Nanobody substitutions against Protein U from Myxococcus xanthus

Target, Protein U (possibly a single domain of it): ATATANLNVTANVGGACSIGSGAGGGTLNFGTYDPVVVNSALGVDLFGTGSLSVQCTLLSTAVITLGQGLYPAAGSTAAVPLRRMRNAASTDYLSYFLYMDVTRLIAWGNTSGTGLPFLGLGLPVPVQVYGTVPRGQNVPSGTYNDTVVATITF

Starting nanobody, numbered sequentially along the chain: AVQLQASGGGFVQPGGSLRLSCAASGFTSRFNIMGWFRQAPGKEREFVSSIDEAQDTTNYADSVKGRFTISRDNSKNTVYLQMNSLRAEDTATYYCAKIILRGNLDWDVYWGQGTQVTVSS

Modelled complex:
């Protein structure tokens, strides 16, 4: 004779996320900005792309926000950042924008309503940061830098 | 409502190829993900591939990377899954999904009816 019983096996998986640098080691490098010819007022904007690596548990929801940077312009807010890079050797600034879409229409802010909505796939996902340095900025030569904090809230 | 029509499944020998398509109609959002999941008999539904419209990015499960390619048409209403170098373990019902943001962090998942892919000698 045989006897059996069912054992219910359960576990809770809480939503969890991690965020780190993607391709390029956490750097968005715009390359060379030429205020005289290529990126002059009559020229073109300078585009760049950075990458983050984001992983959340499958189908969990999150929002990814980007800070205003180290050198925000007057009037900058978390919802509408006015980001600038600063010359390493001076107090000169180069304005730039960060977008969450490939067509560069949706600015990337630092509030839940202005950050990138994200859905977890249970595996690391490359998340692109689309950047623009507008043409027509008359700035001295040198290296311009900024640091922007990426935050995932879940 | 969102309607999804998946097609292109079939019976194929190992090493063969199939191309799945999924036509979506109805409501959408600028933040949307379309993709493919699959389910073999007795197994859980698993992620295969996705395409994110706003980010212009694609993702693949490790088991299909290098063999499957996801793409979309110019209208962005139809996605395709090109499946090459098919193996017996790829046998499953393949479900198209569209995942749409409908508010603050409120993602809705819409499923198609599924299309059968059978890989057998």
């Amino acid at each position: 004779a045989t006897a059996t019983a069912n054992l219910n096996v359960t576990a809770n998986v809480g939503g969890a996320c991690s965020i780190g640098s993607g391709a390029g080691g956490g750097t968005l490098n715009f390359g060379t900005y030429d205020p005289v010819v290529v990126n002059s007022a009559l020229g073109v904007d300078l585009f760049g792309t950075g990458s983050l690596s984001v992983q959340c548990t499958l189908l969990s929801t999150a929002v990814i926000t980007l800070g205003q940077g180290l050198y925000p312009a007057a009037g900058s807010t978390a919802a509408v950042p006015l980001r600038r890079m600063r010359n390493a050797a001076s107090t000169d600034y180069l304005s730039y924008f960060l977008y969450m879409d490939v067509t560069r229409l949706i600015a990337w802010g630092n509030t839940s309503g202005t950050g990138l909505p994200f859905l977890g796939l249970g595996l690391p996902v490359p998340v692109q940061v689309y950047g623009t340095v507008p043409r027509g900025q008359n700035v001295p030569s040198g290296t311009y830098n900024d640091t922007v904090v990426a935050t995932i809230t879940f | 409502a969102v309607q999804l029509q998946a097609s292109g499944g079939g019976f194929v020998q190992p090493g063969g190829s199939l191309r799945l398509s999924c036509a979506a109609s109805g409501f959408t959002s600028r933040f949307n993900i379309m993709g493919w999941f699959r389910q073999a008999p007795g197994k859980e539904r698993e992620f295969v591939s996705s395409i994110d419209e706003a980010q212009d990015t694609t993702n693949y499960a490790d088991s299909v990377k290098g063999r499957f390619t996801i793409s979309r048409d110019n209208s962005k209403n139809t996605v395709y899954l090109q499946m090459n170098s098919l193996r017996a373990e790829d046998t499953a019902t393949y479900y198209c999904a569209k995942i749409i943001l409908r508010g603050n962090l409120d993602w809705d998942v819409y499923w198609g009816q599924g299309t059968q892919v059978t890989v057998s000698s």

All structures and effects on binding here are computed rather than measured, so they may be mistaken.

1. Problem: What do I99Y, L101F and W107V, all in the binder's CDR3 loop, do together? Solution: Predicted binding is reduced, and the starting nanobody remains the working design. Binder W107 lies against target T61, P117, F118 and L119, whereas the small valine reaches only T61. The new F101 covers target P117 to L119 and Y99 adds target L59, but these rings apparently cannot stand in for the tryptophan.

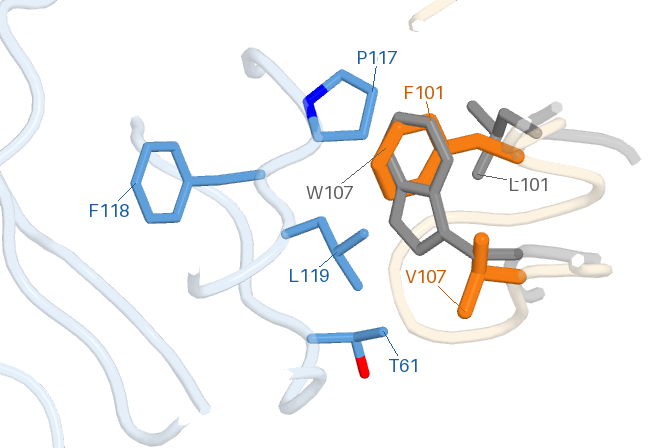
W107V and L101F are shown with old side chains in gray, new ones in orange, and target T61, P117, F118 and L119 in blue. In every panel, a dashed line is a polar contact in that particular model; the text counts only contacts that most of the models share.

2. Problem: How does the binder fare with R30L in CDR1, T57I in CDR2 and W107Y in CDR3? Solution: The set is predicted to be tolerated, with no clear gain, and is not kept. L30 meets target I106 as the arginine does, and I57 fits more closely against target P126 and Q128. Y107 gives up target T61, P117 and F118, but retains L119 and hydrogen bonds to the backbone of target L59. Gains and losses may roughly cancel.

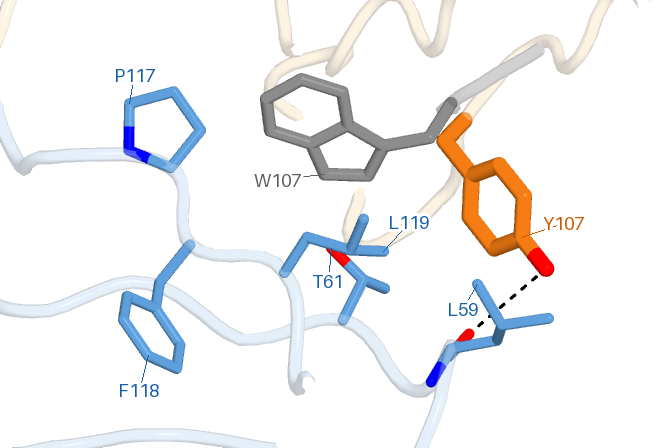
W107Y is shown beside target L59, T61, P117, F118 and L119.

3. Problem: What follows from R102K and L105N in CDR3? Solution: The pair is predicted to weaken binding and is dropped. Neither arginine nor lysine at binder position 102 holds a lasting contact, which points toward position 105. There, leucine rests on the nonpolar target residues A62 and V63. Asparagine occupies the same site and also touches target T61, but its polar amide is probably a poorer match for this strand.

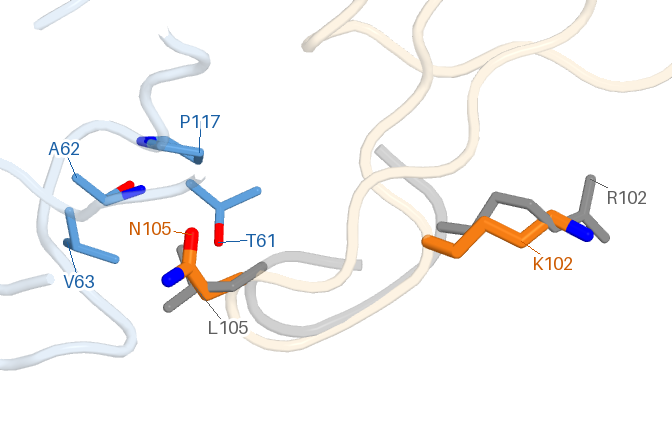
L105N and R102K appear with target T61, A62, V63 and P117.

4. Problem: What is the effect of Q55W alone, in CDR2? Solution: It is predicted to be severely damaging. Binder Q55 hydrogen bonds to the backbone of target M100 and Q128 and lies against L116, V127 and Q128, while its own backbone bonds to target Y130. The mutant cannot be placed reliably on the target. A bulky indole presumably neither fits this site nor replaces an amide that can both donate and accept hydrogen bonds.

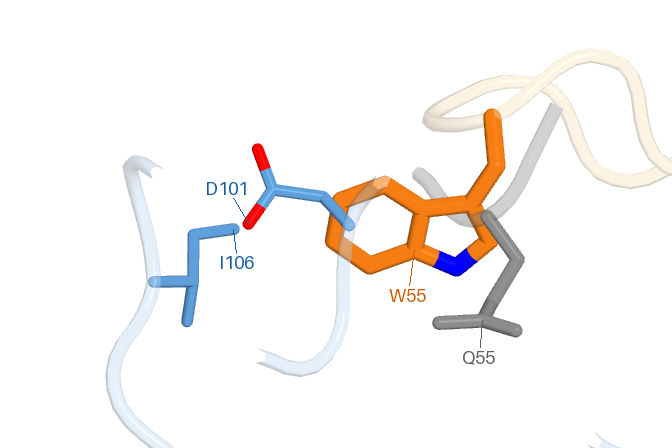
Q55W is shown near target D101 and I106, with the previous binder overlaid on the mutant's pose.

5. Problem: Does exchanging one isomer for another, I99L in CDR3, matter? Solution: Predicted binding is slightly reduced, so isoleucine stays. Both side chains touch target L119, but the mutant loses the contacts of binder I33 with L119 and binder L105 with target A62. Binder R30 gains a salt bridge to target D101 without making up the difference. The altered branching may shift nearby packing a little.

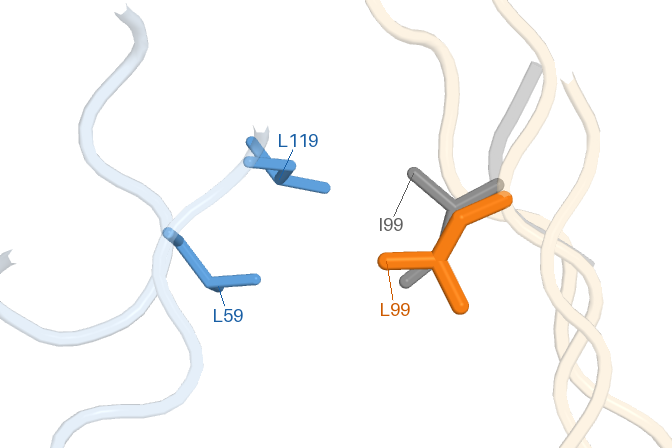
I99L is drawn with target L59 and L119.

6. Problem: How do A54L and D56G in CDR2 compare with the working design? Solution: The mutant is inferior by the score. Binder L54 preserves the main-chain hydrogen bond to target V102 and adds contact with D101. Glycine, however, removes the side chain that binder D56 rests on V102, and binder N59 parts from target L121 and V125. Added bulk at 54 or a looser loop at 56 could be responsible.

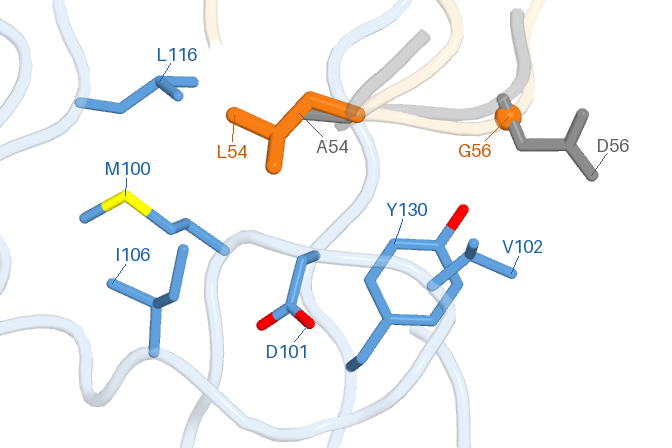
A54L and D56G are shown among target M100, D101, V102 and Y130.

7. Problem: What happens when binder position 55 takes a smaller side chain, in Q55V? Solution: Predicted binding is greatly reduced, and no dependable model of the complex emerges. Valine has no polar side-chain group to bond with the backbone of target M100 and Q128. Since a small replacement fares as poorly as a large one, the likely requirement is glutamine's amide and its reach.

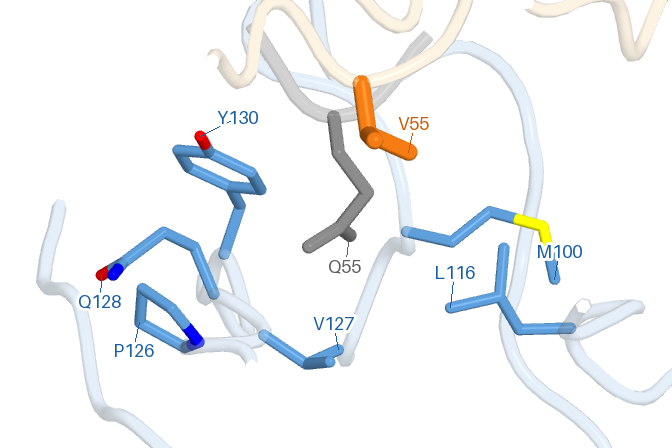
Q55V appears with target M100, L116, V127, Q128 and Y130.

8. Problem: What results from F31W in CDR1 with N59S in CDR2? Solution: Predicted binding is improved, and this mutant becomes the working design. Binder W31 retains the phenylalanine's contacts with target M100, L116 and P117 and extends to I106. The shorter S59 only grazes target L121 and V125, where asparagine makes firmer contact. Wider coverage of the hydrophobic patch by W31 is a plausible cause, though neither substitution is tested alone.

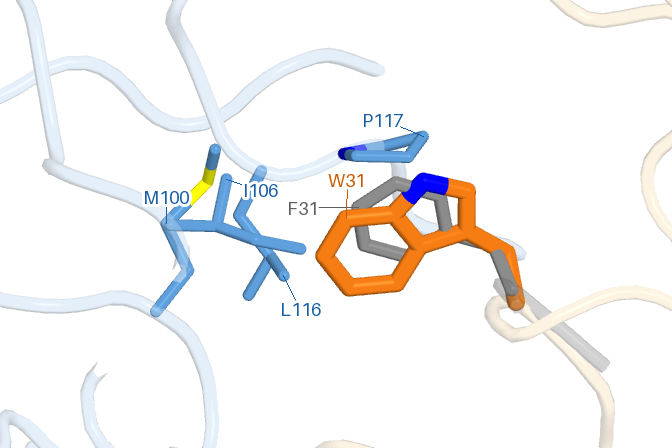
F31W is shown against target M100, I106, L116 and P117.

9. Problem: How does CDR2 respond to the consecutive substitutions A54I, Q55I and D56Y? Solution: They are predicted to weaken binding sharply. In the working design this stretch hydrogen bonds to target M100, V102, Q128 and Y130, while the mutant's placement is too uncertain to assign contacts. Losing binder Q55 could be enough, judging from its single substitutions, so little can be concluded about its neighbors.

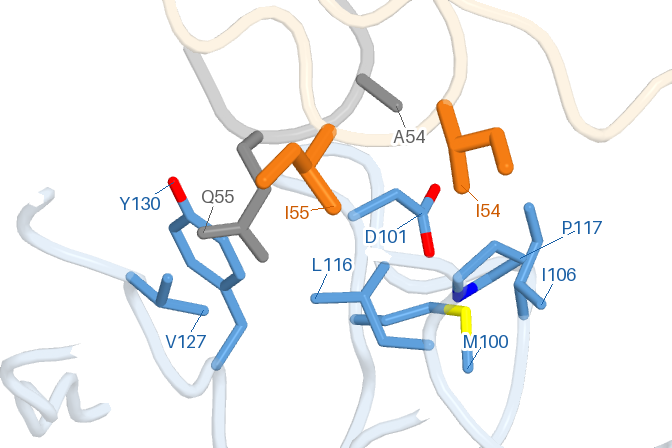
Q55I and A54I are drawn near target M100, D101, L116, V127 and Y130.

10. Problem: What do A54L in CDR2 and L105P in CDR3 do as a pair? Solution: The mutant is far inferior by the score. L54 again keeps the backbone bond to target V102 and touches D101. Proline at 105 loses the leucine's contact with target V63 and merely brushes T61. Binder W31 also leaves target I106, and Q55 leaves target L116. Proline may constrain CDR3 unfavorably, although L54 could share the blame.

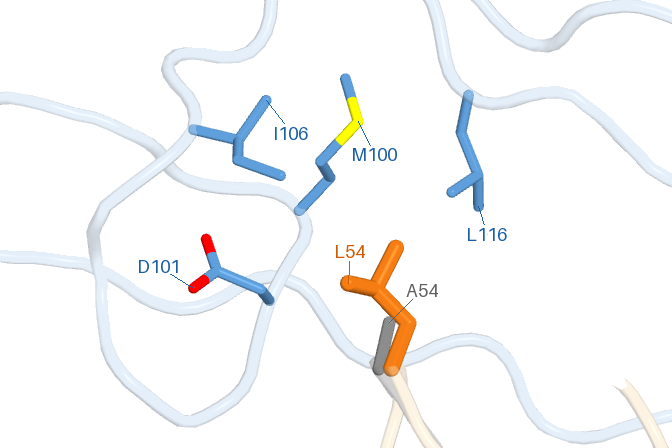
A54L is shown with target M100, D101, I106 and L116.

11. Problem: With one substitution in each CDR, R30Y, A54N and W107I, what is expected? Solution: The combination is predicted to be damaging. The nanobody adopts another pose, in which binder position 30 no longer meets target I106 and position 54 lacks its bond to target V102. I107 leaves the tryptophan's site and only skims target L121 and V125. Because the whole binder moves, these losses cannot be traced to individual substitutions.

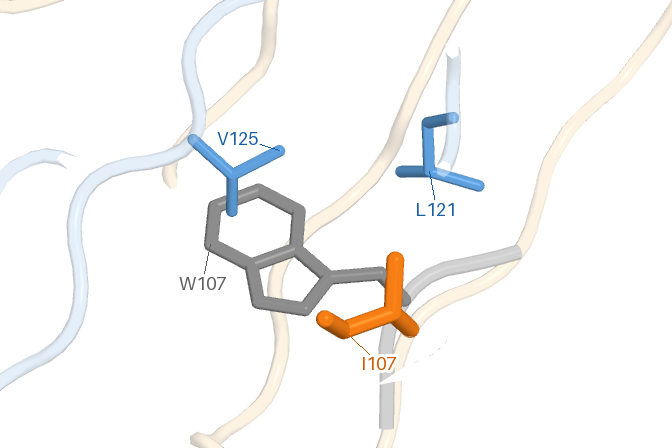
W107I appears near target L121 and V125, with the previous binder overlaid on the mutant's pose.

12. Problem: Where does a mutant with S59L in CDR2 and L101V and L105N in CDR3 stand? Solution: Its predicted binding is reduced. The leucine at binder position 59 settles against target L121, L123 and V125, and N105 bonds to the backbone of target A62. Meanwhile, V101 nearly loses target P117, and binder Q55 loses target L116. The added contacts seem insufficient to offset these losses and the likely cost of a polar group beside target V63.

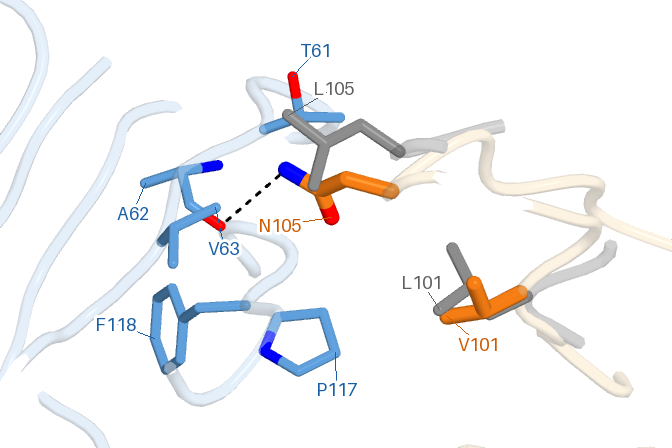
L105N and L101V are shown with target T61, A62, V63, P117 and F118.

13. Problem: What happens if W31F and S59N restore the starting residues while L101N is added in CDR3? Solution: The mutant is slightly superior by the score and becomes the working design. F31 covers the same target residues as the tryptophan, including I106, and N59 regains target L121 and V125. N101 touches target P117 just as leucine does, while binder I33, N104 and L105 pick up target L119, S112 and A62, respectively. L101N is now the only difference from the start, so it accounts for the predicted gain over that sequence. Its own contact does not explain why, though it may let CDR3 settle differently.

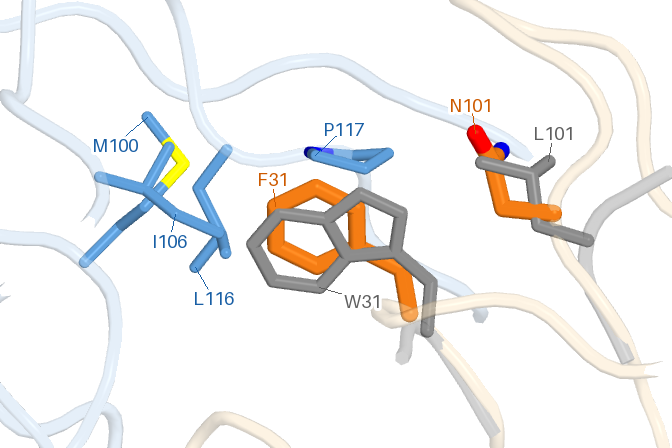
W31F and L101N are drawn beside target M100, I106, L116 and P117.

14. Problem: On this background, what is the effect of A54L with L105N? Solution: Predicted binding is reduced by a wide margin. Binder L105 lies along target T61, A62 and V63, but asparagine hardly engages that strand. L54 presses against target M100 and D101, and binder F31 loses target I106 and L116, which suggests crowding around the phenylalanine. Every mutant carrying A54L or L105N has been unfavorable, though neither substitution appears alone.

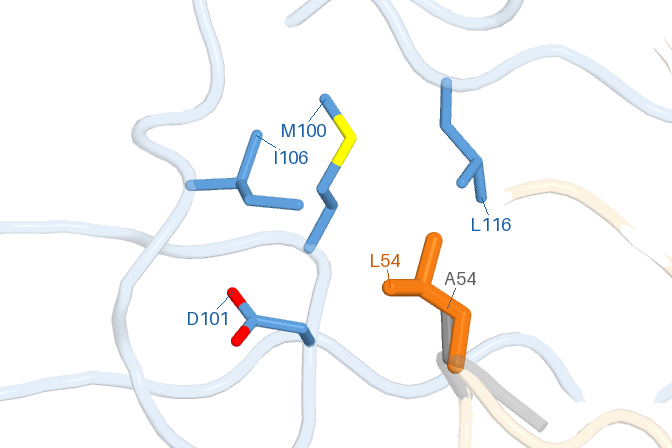
A54L appears alongside target M100, D101, I106 and L116.

15. Problem: How do F31Y in CDR1 and N101I and L105G in CDR3 affect the design? Solution: They are predicted to be highly damaging, and the mutant has no trustworthy placement. Tyrosine would bring a hydroxyl to the nonpolar patch around target M100 and L116, isoleucine replaces the asparagine beside target P117, and glycine removes the side chain covering target T61 to V63. Any of these might contribute.

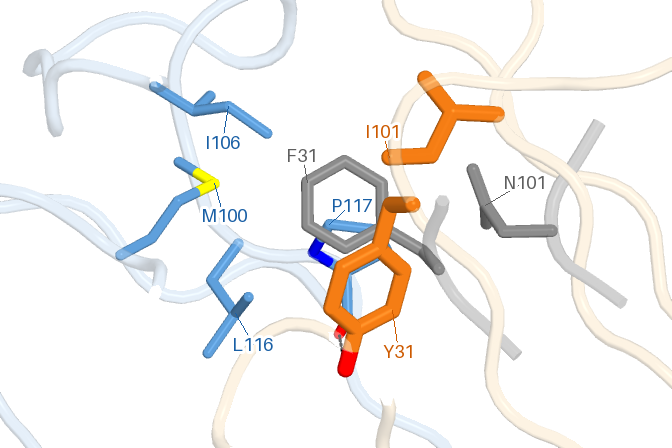
F31Y and N101I are shown with target M100, I106, L116 and P117.

16. Problem: What comes of N101V and W107F in CDR3? Solution: This pair is predicted to weaken binding greatly. The contacts explain little, since V101 still meets target P117 and F107 still meets target T61, P117, F118 and L119. The losses lie elsewhere, between binder F31, I33 and Q55 and target I106, L119 and V127, respectively. Touching the same residues need not mean fitting them equally well.

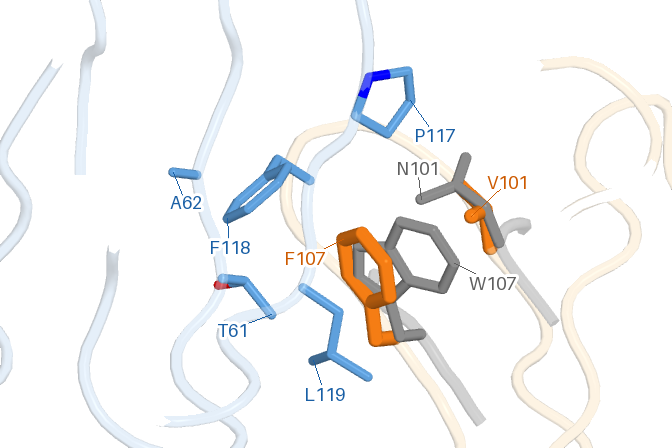
W107F and N101V are drawn with target T61, A62, P117, F118 and L119.

17. Problem: What does I99M in CDR3 do on its own? Solution: It is predicted to be slightly advantageous and joins the working design. Methionine touches target L119 as isoleucine does, and binder I33 loses its contact with that residue, so no added contact explains the gain. Given the small setback with leucine, an unbranched, flexible chain may simply fit better against L119.

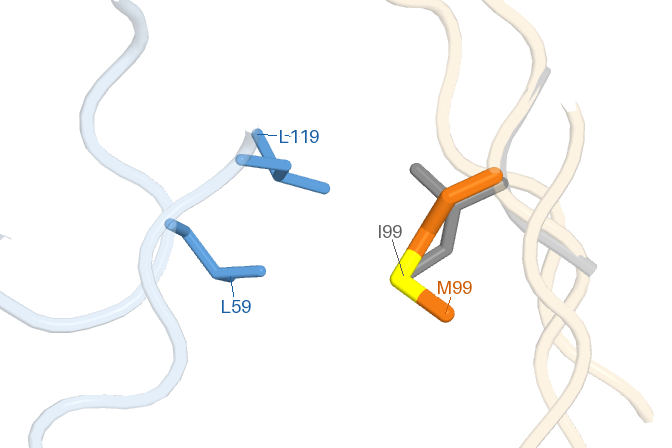
I99M is shown beside target L59 and L119.

18. Problem: How do G103S and N104G in CDR3 alter the prediction? Solution: Predicted binding is essentially unchanged, and the pair is not adopted. Binder position 103 has no persistent contact in either form. N104 touches target S112 and bonds to the backbone of G113, whereas glycine makes only glancing contacts. A new hydrogen bond from the backbone of binder L105 to target T61 may compensate, or N104 may contribute little.

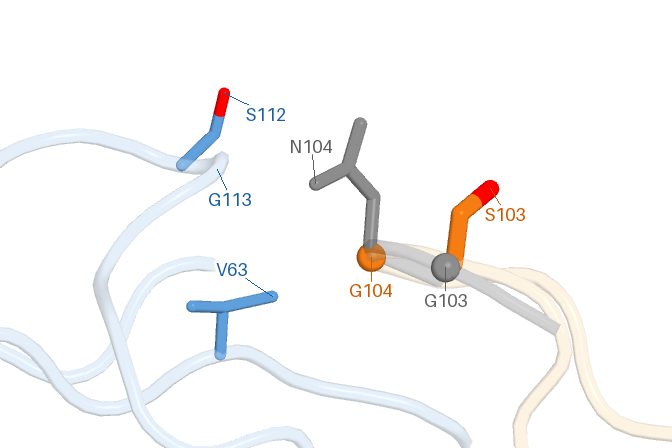
N104G and G103S appear with target V63, S112 and G113.

The best design of the series carries I99M and L101N, has a confidently modelled interface, and is far superior to the start by the score. Its sequence is: AVQLQASGGGFVQPGGSLRLSCAASGFTSRFNIMGWFRQAPGKEREFVSSIDEAQDTTNYADSVKGRFTISRDNSKNTVYLQMNSLRAEDTATYYCAKMINRGNLDWDVYWGQGTQVTVSS

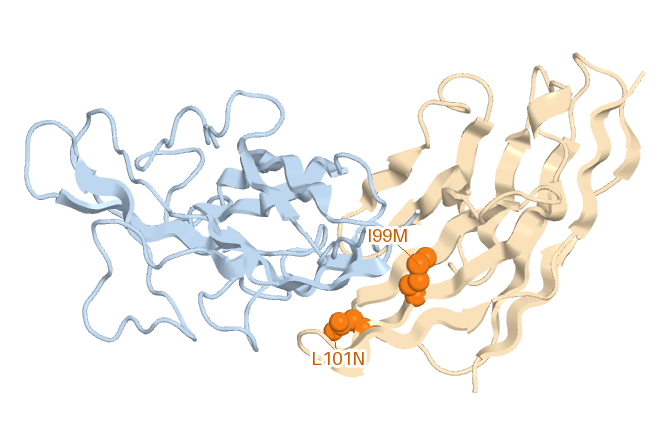
The whole final complex shows the target in pale blue and the binder in pale orange, with the side chains from I99M and L101N as orange spheres.

Against Protein U, the predictions favor a polar anchor in CDR2 combined with broad hydrophobic packing. The clearest preference is for glutamine at binder position 55, bonded to the backbone of target M100 and Q128. Beside it, they favor keeping the small A54 and its neighbor D56, both of which engage target V102.

For packing, the favored binder places phenylalanine or tryptophan at 31 over target M100, I106, L116 and P117, leucine at 105 along target T61 to V63, and tryptophan at 107 across target T61 and P117 to L119. Binder N59 and the unvaried framework residue F47 cover the region of target L121. Methionine has a small edge at binder position 99, and asparagine is preferred to leucine at 101, so more hydrophobicity does not always help.

The predictions argue most directly against replacing binder Q55. With less certainty, because the substitutions come in groups, they also disfavor enlarging A54, exchanging L105 for asparagine, proline or glycine, and shrinking W107, where only tyrosine appears in a tolerated mutant.